User: The target is a helix-turn-helix conjugative transposon-like domain-containing protein from Listeria.

Target sequence: MREKLRNHTLLEYEIIEQATQGDIFAVRYVLEYFGSYISKLATRKLYDEFGVCQVVVDHDLKSRIESRLISKIFEFNLEY

Starting minibinder: SKAELIERLRRRVDEEGERYGPAFAEAHRRVLDAMEAVERADPEEEARLREELIDHQLAFAIFRAALTSAPGSSPEARERARASLERYLQ

Predicted structure:
Amino acid sequence: MREKLRNHTLLEYEIIEQATQGDIFAVRYVLEYFGSYISKLATRKLYDEFGVCQVVVDHDLKSRIESRLISKIFEFNLEY
Amino acid sequence: SKAELIERLRRRVDEEGERYGPAFAEAHRRVLDAMEAVERADPEEEARLREELIDHQLAFAIFRAALTSAPGSSPEARERARASLERYLQ
Repeated sequence: MREKLRNHTLLEYEIIEQATQGDIFAVRYVLEYFGSYISKLATRKLYDEFGVCQVVVDHDLKSRIESRLISKIFEFNLEY
Repeated sequence: SKAELIERLRRRVDEEGERYGPAFAEAHRRVLDAMEAVERADPEEEARLREELIDHQLAFAIFRAALTSAPGSSPEARERARASLERYLQ
């Protein structure tokens, strides 16, 4: 049984609240929790010059989405 | 067809409103609306609309995790998450 896997599958709202308040450990936890989901969001259809479609993870997009998640976390609670 | 798929997804959103509340369903609906907007986008708008879609997807993912909750979350924490979602949607 993998202890890390259990931690990555559990996201209590209190951890999200701590992340929105700038707790660096909580921010990292949230990023790790959503890691596979972010990779799924960064999955794109890419076409080569012959028109062949491939479904791949776009790593530039993934980095941008990770940055966007961090920004969203910090904006989430500050509006109120 | 695409129209049939979208309608099936929107029916699922209605079911979520019954299960998790109208705010949760609204957050999900915003994702679906953004997906349709990207699907219909002119090439000049597509990049902008994909960025909007990602924003909705990230917000929904955070609230989905909080509201469908791991076993450790208390009913009080889930209610705070629901209230936070309602404030976010305003």

All structures and binding changes here come from a model's predictions, not from measurements.

The first mutant has F63L and A65F. Binder F63 rests on target F76, and binder A65 on target L11 and Y33. Real talk, is this bad news for binding?

Expert: Yes, predicted binding suffers. The model finds no reliable pose, so neither mutation can be singled out. The starting design remains the template, the best so far on which each mutant is built.

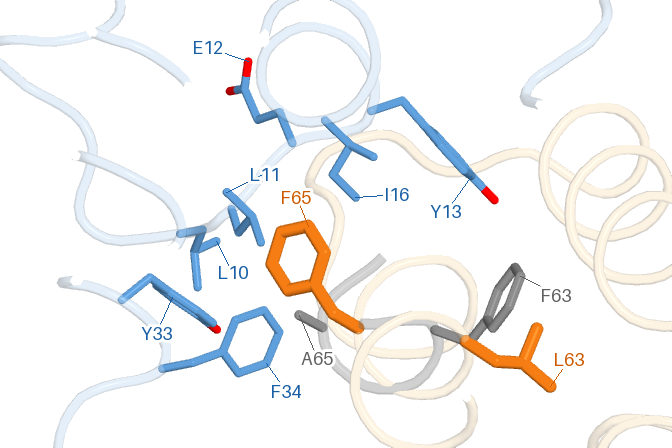
Binder A65F and F63L near target L11, Y33 and F34, with old side chains gray, new ones orange and target residues blue. These views use one predicted model apiece and draw its polar contacts as dashes; the text goes by what most predictions agree on, which may be fewer bonds.

User: In binder helix 3, L58 contacts target I65, R68 and L69, while A61 meets target F34 and Y37. Is binding better after L58Q and A61L, or not?

Expert: Not better. It's predicted to be far worse, with no dependable pose. Glutamine may be too polar for this greasy patch, or leucine too large for the alanine's space.

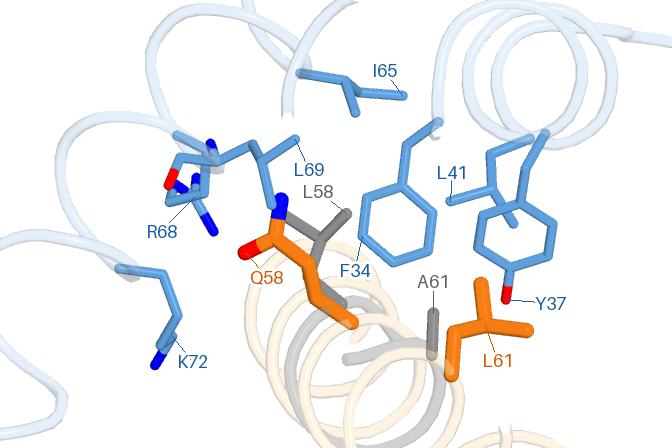
Binder L58Q and A61L, laid onto the template's pose, near target F34, Y37, I65 and L69.

User: Binder A66 lies against target Y13, and A77, in helix 4, grazes target Y13 and E14. Where does the mutant with A66M and A77K land relative to the template?

Expert: Above it in the predictions, so both mutations carry forward. M66 reaches target Y13 and I16, while K77 leans on target Y13 and forms a salt bridge with E14. Binder S69 gains a hydrogen bond to target L11's backbone, though some contacts go, including binder S84's bond to target Y13. Fuller packing and charge pairing could both contribute.

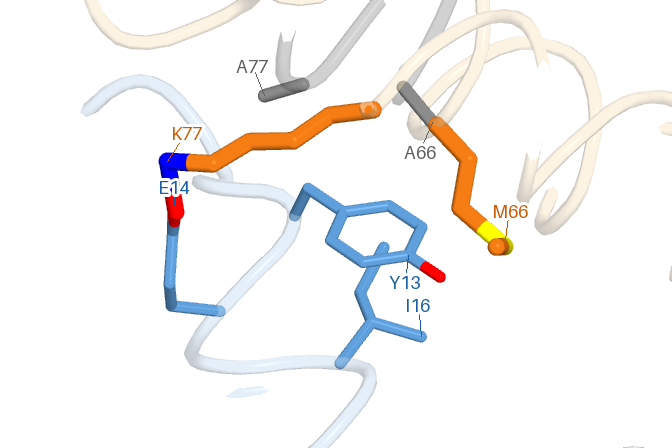
Binder A66M and A77K beside target Y13, E14 and I16.

User: Binder A83, in helix 4, has no lasting target contact. Is the A83R mutant a stronger or weaker binder than the template?

Expert: Neither, it's predicted to be about on par and isn't kept. Binder R87 picks up target E79, but the new arginine finds no partner, which probably explains the indifference.

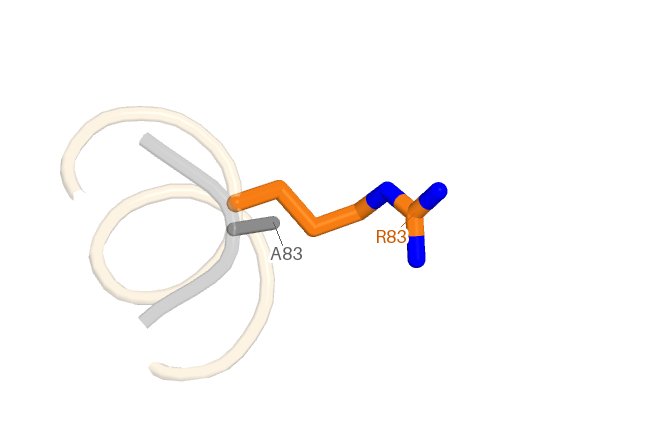
Binder A83R, with no target residue near enough to draw.

User: Binder L58 sits against target I65, R68 and L69. Which direction does affinity move with L58K?

Expert: Sharply downward in the model, which cannot place the binder reliably. This lone mutation shows that the position matters. Burying a positive charge among hydrophobic residues, beside target R68, is probably costly.

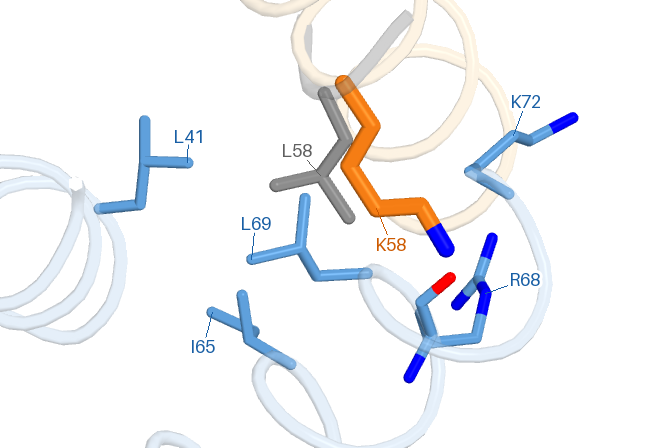
Binder L58K, overlaid on the template's pose, near target I65, R68 and L69.

User: Next come Q57M, L58N and A59V. Binder Q57 touches target L41, L58 occupies that same patch, and A59 skims target K72 and F76. Is this bad news for binding?

Expert: Yes, predicted binding suffers badly, and no trustworthy pose emerges. Another polar replacement for L58 fits the earlier losses, although the other mutations may share the blame.

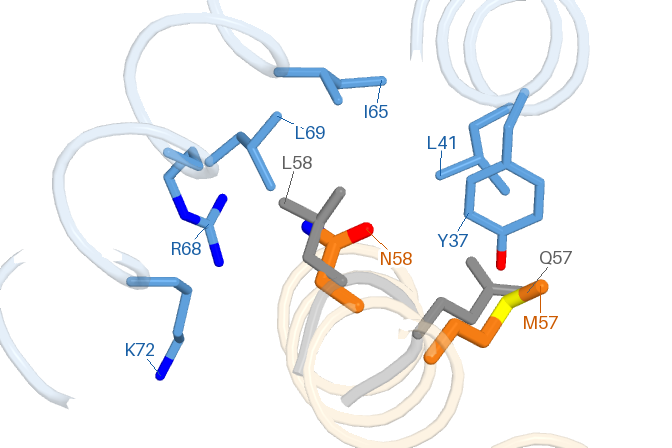
Binder L58N and Q57M, placed on the template's pose, near target L41, I65 and L69.

User: Binder A61 contacts target Y37, S69 bonds to target L11's backbone, and loop residue A70 brushes target L10. Is binding better after A61Y, S69W and A70L, or not?

Expert: It's predicted to be far worse. The pose is too uncertain to read, but all the replacements are larger, so crowding is a reasonable guess.

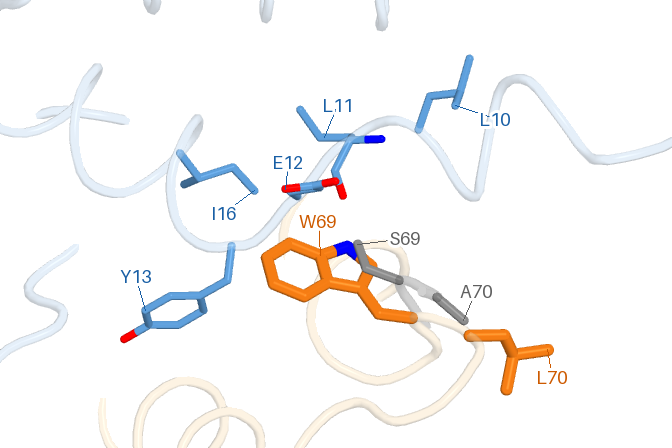
Binder S69W and A70L near target L10, L11, E12 and Y13.

User: Binder D55, in helix 3, forms salt bridges with target R68 and K72. Where does D55L land relative to the template?

Expert: On par in the predictions, so the template stands. L55 lies against target I65 and R68, and binder E52 now pairs with R68, while binder L58 and I62 lose some packing. The gains and losses seem to cancel.

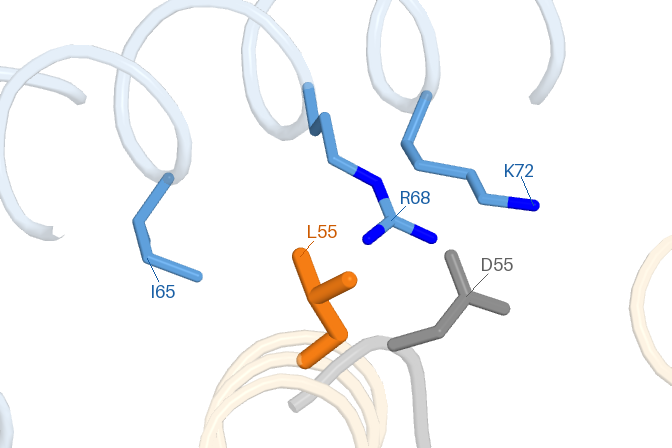
Binder D55L beside target I65, R68 and K72.

User: Binder I54 touches target I65, loop residue G72 grazes target E14, and K77 engages target Y13 and E14. With I54M, G72Y and K77R, is the binder stronger or weaker?

Expert: Weaker, the model predicts. M54 and R77 keep the same partners, Y72 finds none, and binder S69 loses its bond to target L11. That loss may matter, but the contacts don't identify a responsible mutation.

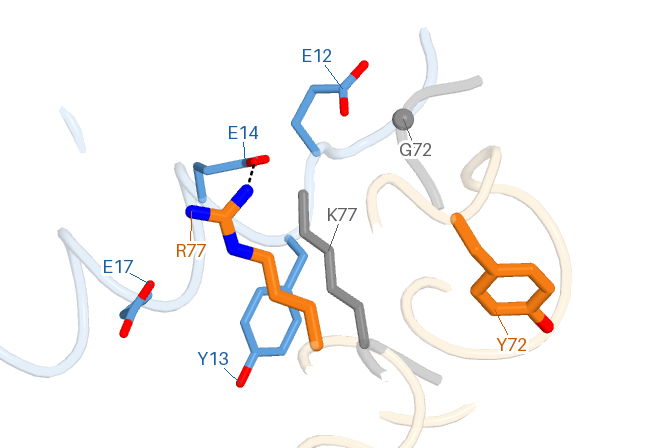
Binder K77R and G72Y near target E12, Y13, E14 and E17.

User: Binder D55 pairs with target R68 and K72, F63 contacts target F76, and K77 pairs with target E14. Which way does affinity move with D55E, F63Y and K77A?

Expert: Nowhere much; predicted affinity stays put. E55 and Y63 preserve their predecessors' contacts, while A77 gives up the salt bridge. Binder Y88 lets go of target K72 and F76, but binder L58 and M66 respectively pick them up, perhaps compensating.

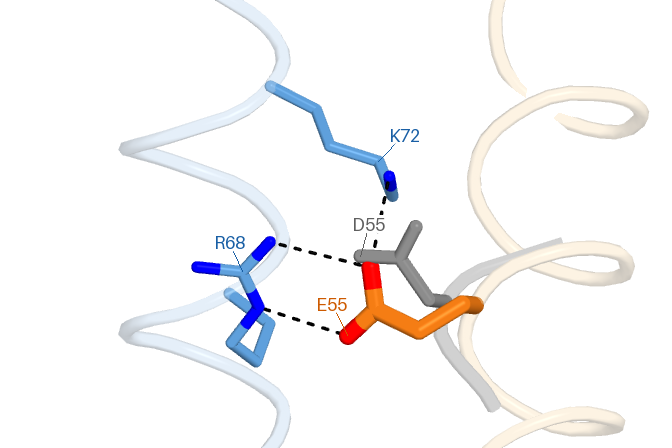
Binder D55E beside target R68 and K72.

User: Binder A3, in helix 1, has no stable target contact, and A81, in helix 4, just reaches target Y13. Real talk, are A3R and A81V bad news?

Expert: No, the prediction is neutral news, and neither is kept. R3 stays off the interface. V81 settles against target Y13 while binder M66 loses that contact, possibly an even trade.

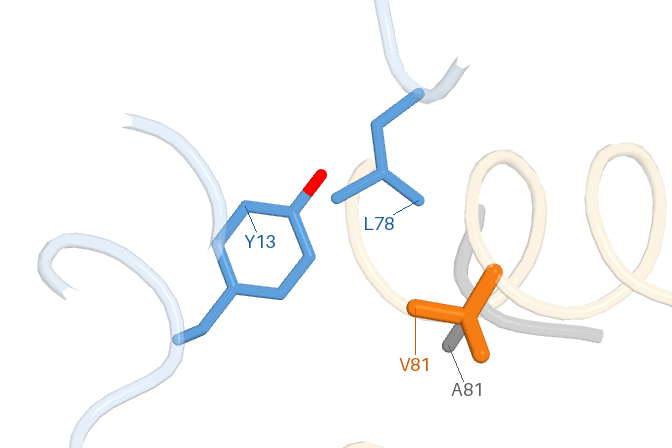
Binder A81V near target Y13 and L78.

User: Binder Q57 rests on target L41, while in the loop P71 touches target L10 and G72 skims target E14. Is binding better after Q57V, P71R and G72D, or not?

Expert: No, it's predicted to be worse. V57 contacts target Y37 and L41, but neither new loop residue engages. Binder I62 loses target F34, and binder S69 switches its backbone partner from target L11 to Y13. Replacing proline and glycine may reshape the loop unfavorably.

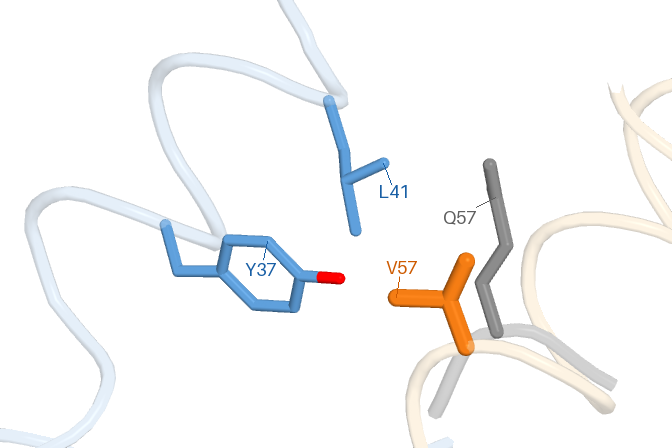
Binder Q57V beside target Y37 and L41.

User: Binder A65 contacts target L11, and P71 contacts target L10. Where does the mutant with A65S and P71L land?

Expert: About level with the template in the model, so it isn't adopted. S65 only brushes target L11, I16, Y33 and F34, L71 makes no lasting contact, and binder I62 loses target F34. The thinner contacts don't explain the unchanged result.

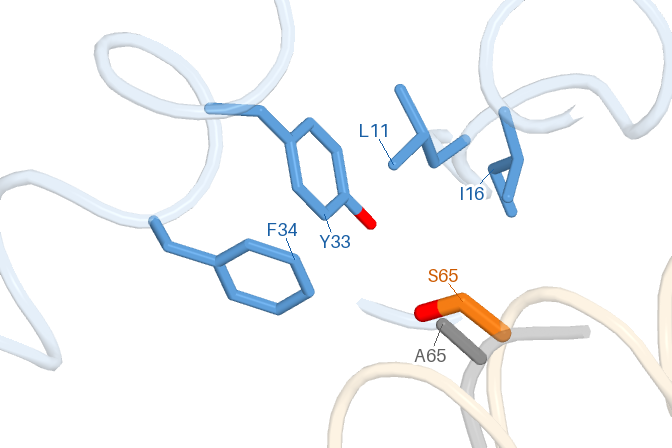
Binder A65S near target L11, I16, Y33 and F34.

User: Binder I62 nestles against target F34, L69 and F76, and F63 also meets target F76. Do I62A and F63Q make a stronger or weaker binder?

Expert: A much weaker one by prediction, without a credible pose. Shrinking one hydrophobic side chain and making its neighbor polar probably strips packing from the middle of the interface.

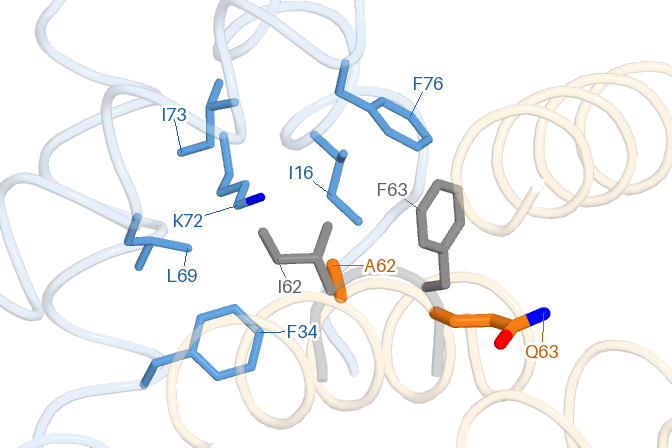
Binder I62A and F63Q near target F34, L69, I73 and F76.

User: In helix 4, binder S84 grazes target F76 and L78, and R87 grazes target L78. Binder Y88 touches target F76 and hydrogen-bonds to K72. Which direction does affinity move with S84L, R87Y and Y88W?

Expert: Downward, as computed. L84 meets target Y13 and L78, Y87 meets target Y80, and W88 keeps target F76 while bonding to E75. Binder K77 loses its packing against target Y13, so the added bulk may disturb the existing fit.

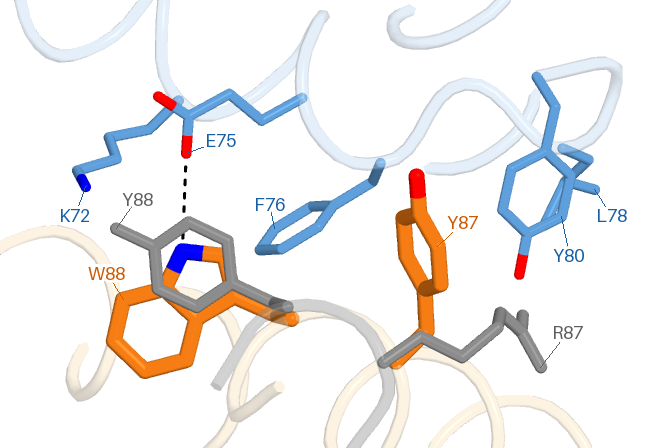
Binder Y88W and R87Y near target K72, E75, F76 and Y80.

User: Binder D55 pairs with target R68 and K72, A65 touches target L11, and A83 has no partner. Are D55L, A65I and A83R bad news for binding?

Expert: No, good news: predicted binding rises, and this becomes the template. Binder I65 spans target L11, E12 and I16, while L55 lies along target I65, R68 and K72. Binder E51 and E52 gain contacts as L58 and I62 shed some. D55L and A83R are each neutral alone, which suggests that better filling at position 65 helps, by itself or in combination with them.

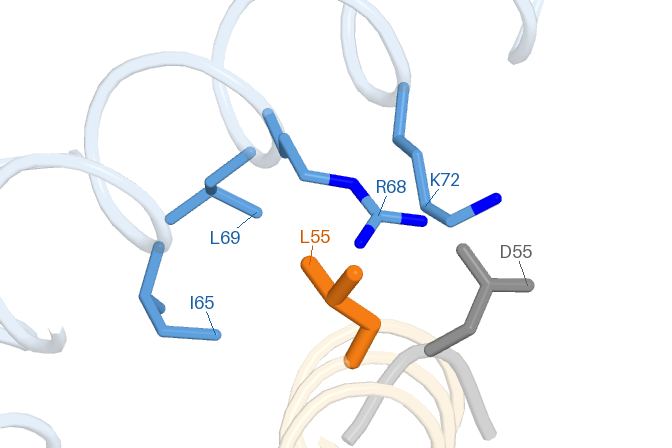
Binder D55L beside target I65, R68, L69 and K72.

User: In this template, binder S69, at the end of helix 3, has no persistent target contact. Is binding better after S69T, or not?

Expert: Better, yes, in the prediction, and it carries forward. T69 rests on target E12 and hydrogen-bonds to the backbone of target Y13. Binder A70 also reaches Y13, and binder K77 pairs with target E17. Threonine's extra methyl probably adds packing while positioning the hydroxyl.

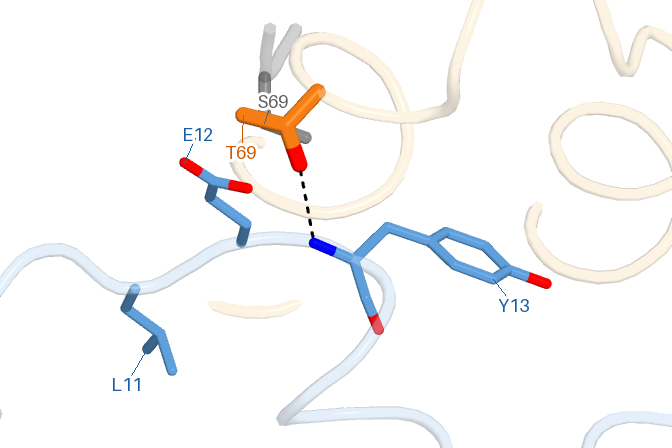
Binder S69T beside target L11, E12 and Y13.

User: Binder R50 skims target L41 and T43, Q57 contacts target L41, and T69 holds target E12 and Y13. Where do R50K, Q57M and T69I land relative to the template?

Expert: Far below it in predicted binding. K50 bonds to target T43's backbone and M57 keeps target L41, but I69 disengages. Binder I65 also loses target E12, and binder K77 loses target E17. Removing the hydroxyl at position 69 is a plausible cause, though it isn't tested alone.

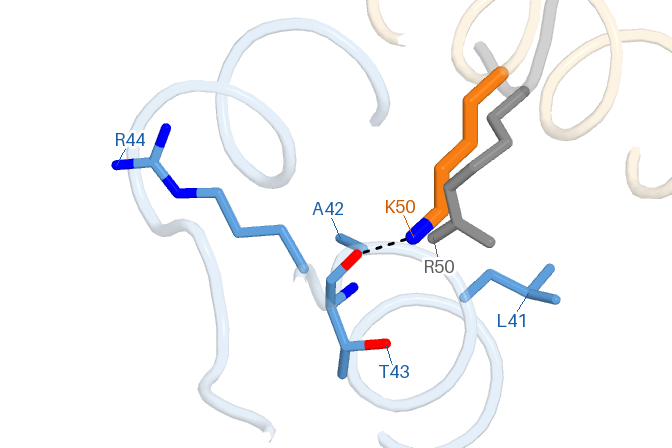
Binder R50K near target L41, A42, T43 and R44.

User: Binder A81 now lightly touches target Y13 and L78. Is the mutant with only A81V a stronger or weaker binder than the template?

Expert: Stronger, the model predicts, so it's kept. V81 presses against target Y13, although binder K77 loses a backbone hydrogen bond to that residue. The same mutation is neutral alongside A3R on an earlier template, so its benefit seems to depend on the surrounding residues.

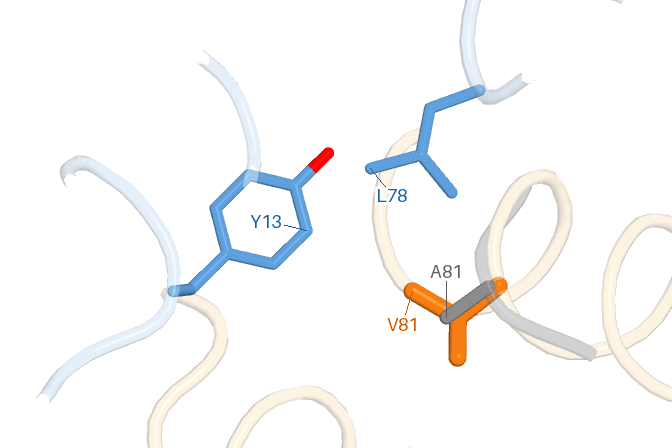
Binder A81V beside target Y13 and L78.

User: Which design comes out best overall?

Expert: This latest one, carrying D55L, A65I, A66M, S69T, A77K, A81V and A83R. It's predicted to bind far better than the start, with a confidently modelled interface.

Final sequence: SKAELIERLRRRVDEEGERYGPAFAEAHRRVLDAMEAVERADPEEEARLREELILHQLAFAIFRIMLTTAPGSSPEKRERVRRSLERYLQ

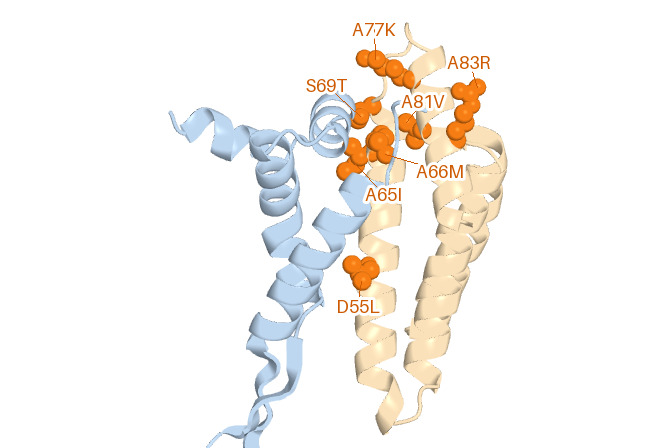
The whole final complex, with the target pale blue, the binder pale orange and side chains that differ from the start as orange spheres.

User: What does this target want from a binder?

Expert: The predictions favor a hydrophobic face on helix 3. Binder L58, which ends up against target F34, Y37, I38 and L69, has the clearest support. Binder I62 and F63 cover the area around target F76, while binder I54 and L55 meet target I65. Position 55 also accepts an acidic side chain, and nearby binder E51 and E52 complement the basic patch at target R64 and R68.

Around target L11 to I16, the model favors moderately larger side chains: isoleucine at binder position 65, methionine at 66, valine at 81, and threonine at 69, which can hydrogen-bond to the target backbone. Binder K77 suits target E14, though a mutant lacking that salt bridge holds level. Position 83 shows no benefit on its own.

The predictions argue against charged or polar residues at binder position 58 and against stripping hydrophobic bulk from 62 and 63 together. Mutants with large residues at 61, or with tryptophan or isoleucine at 69, also fare badly, but they carry other mutations, so those warnings are less certain.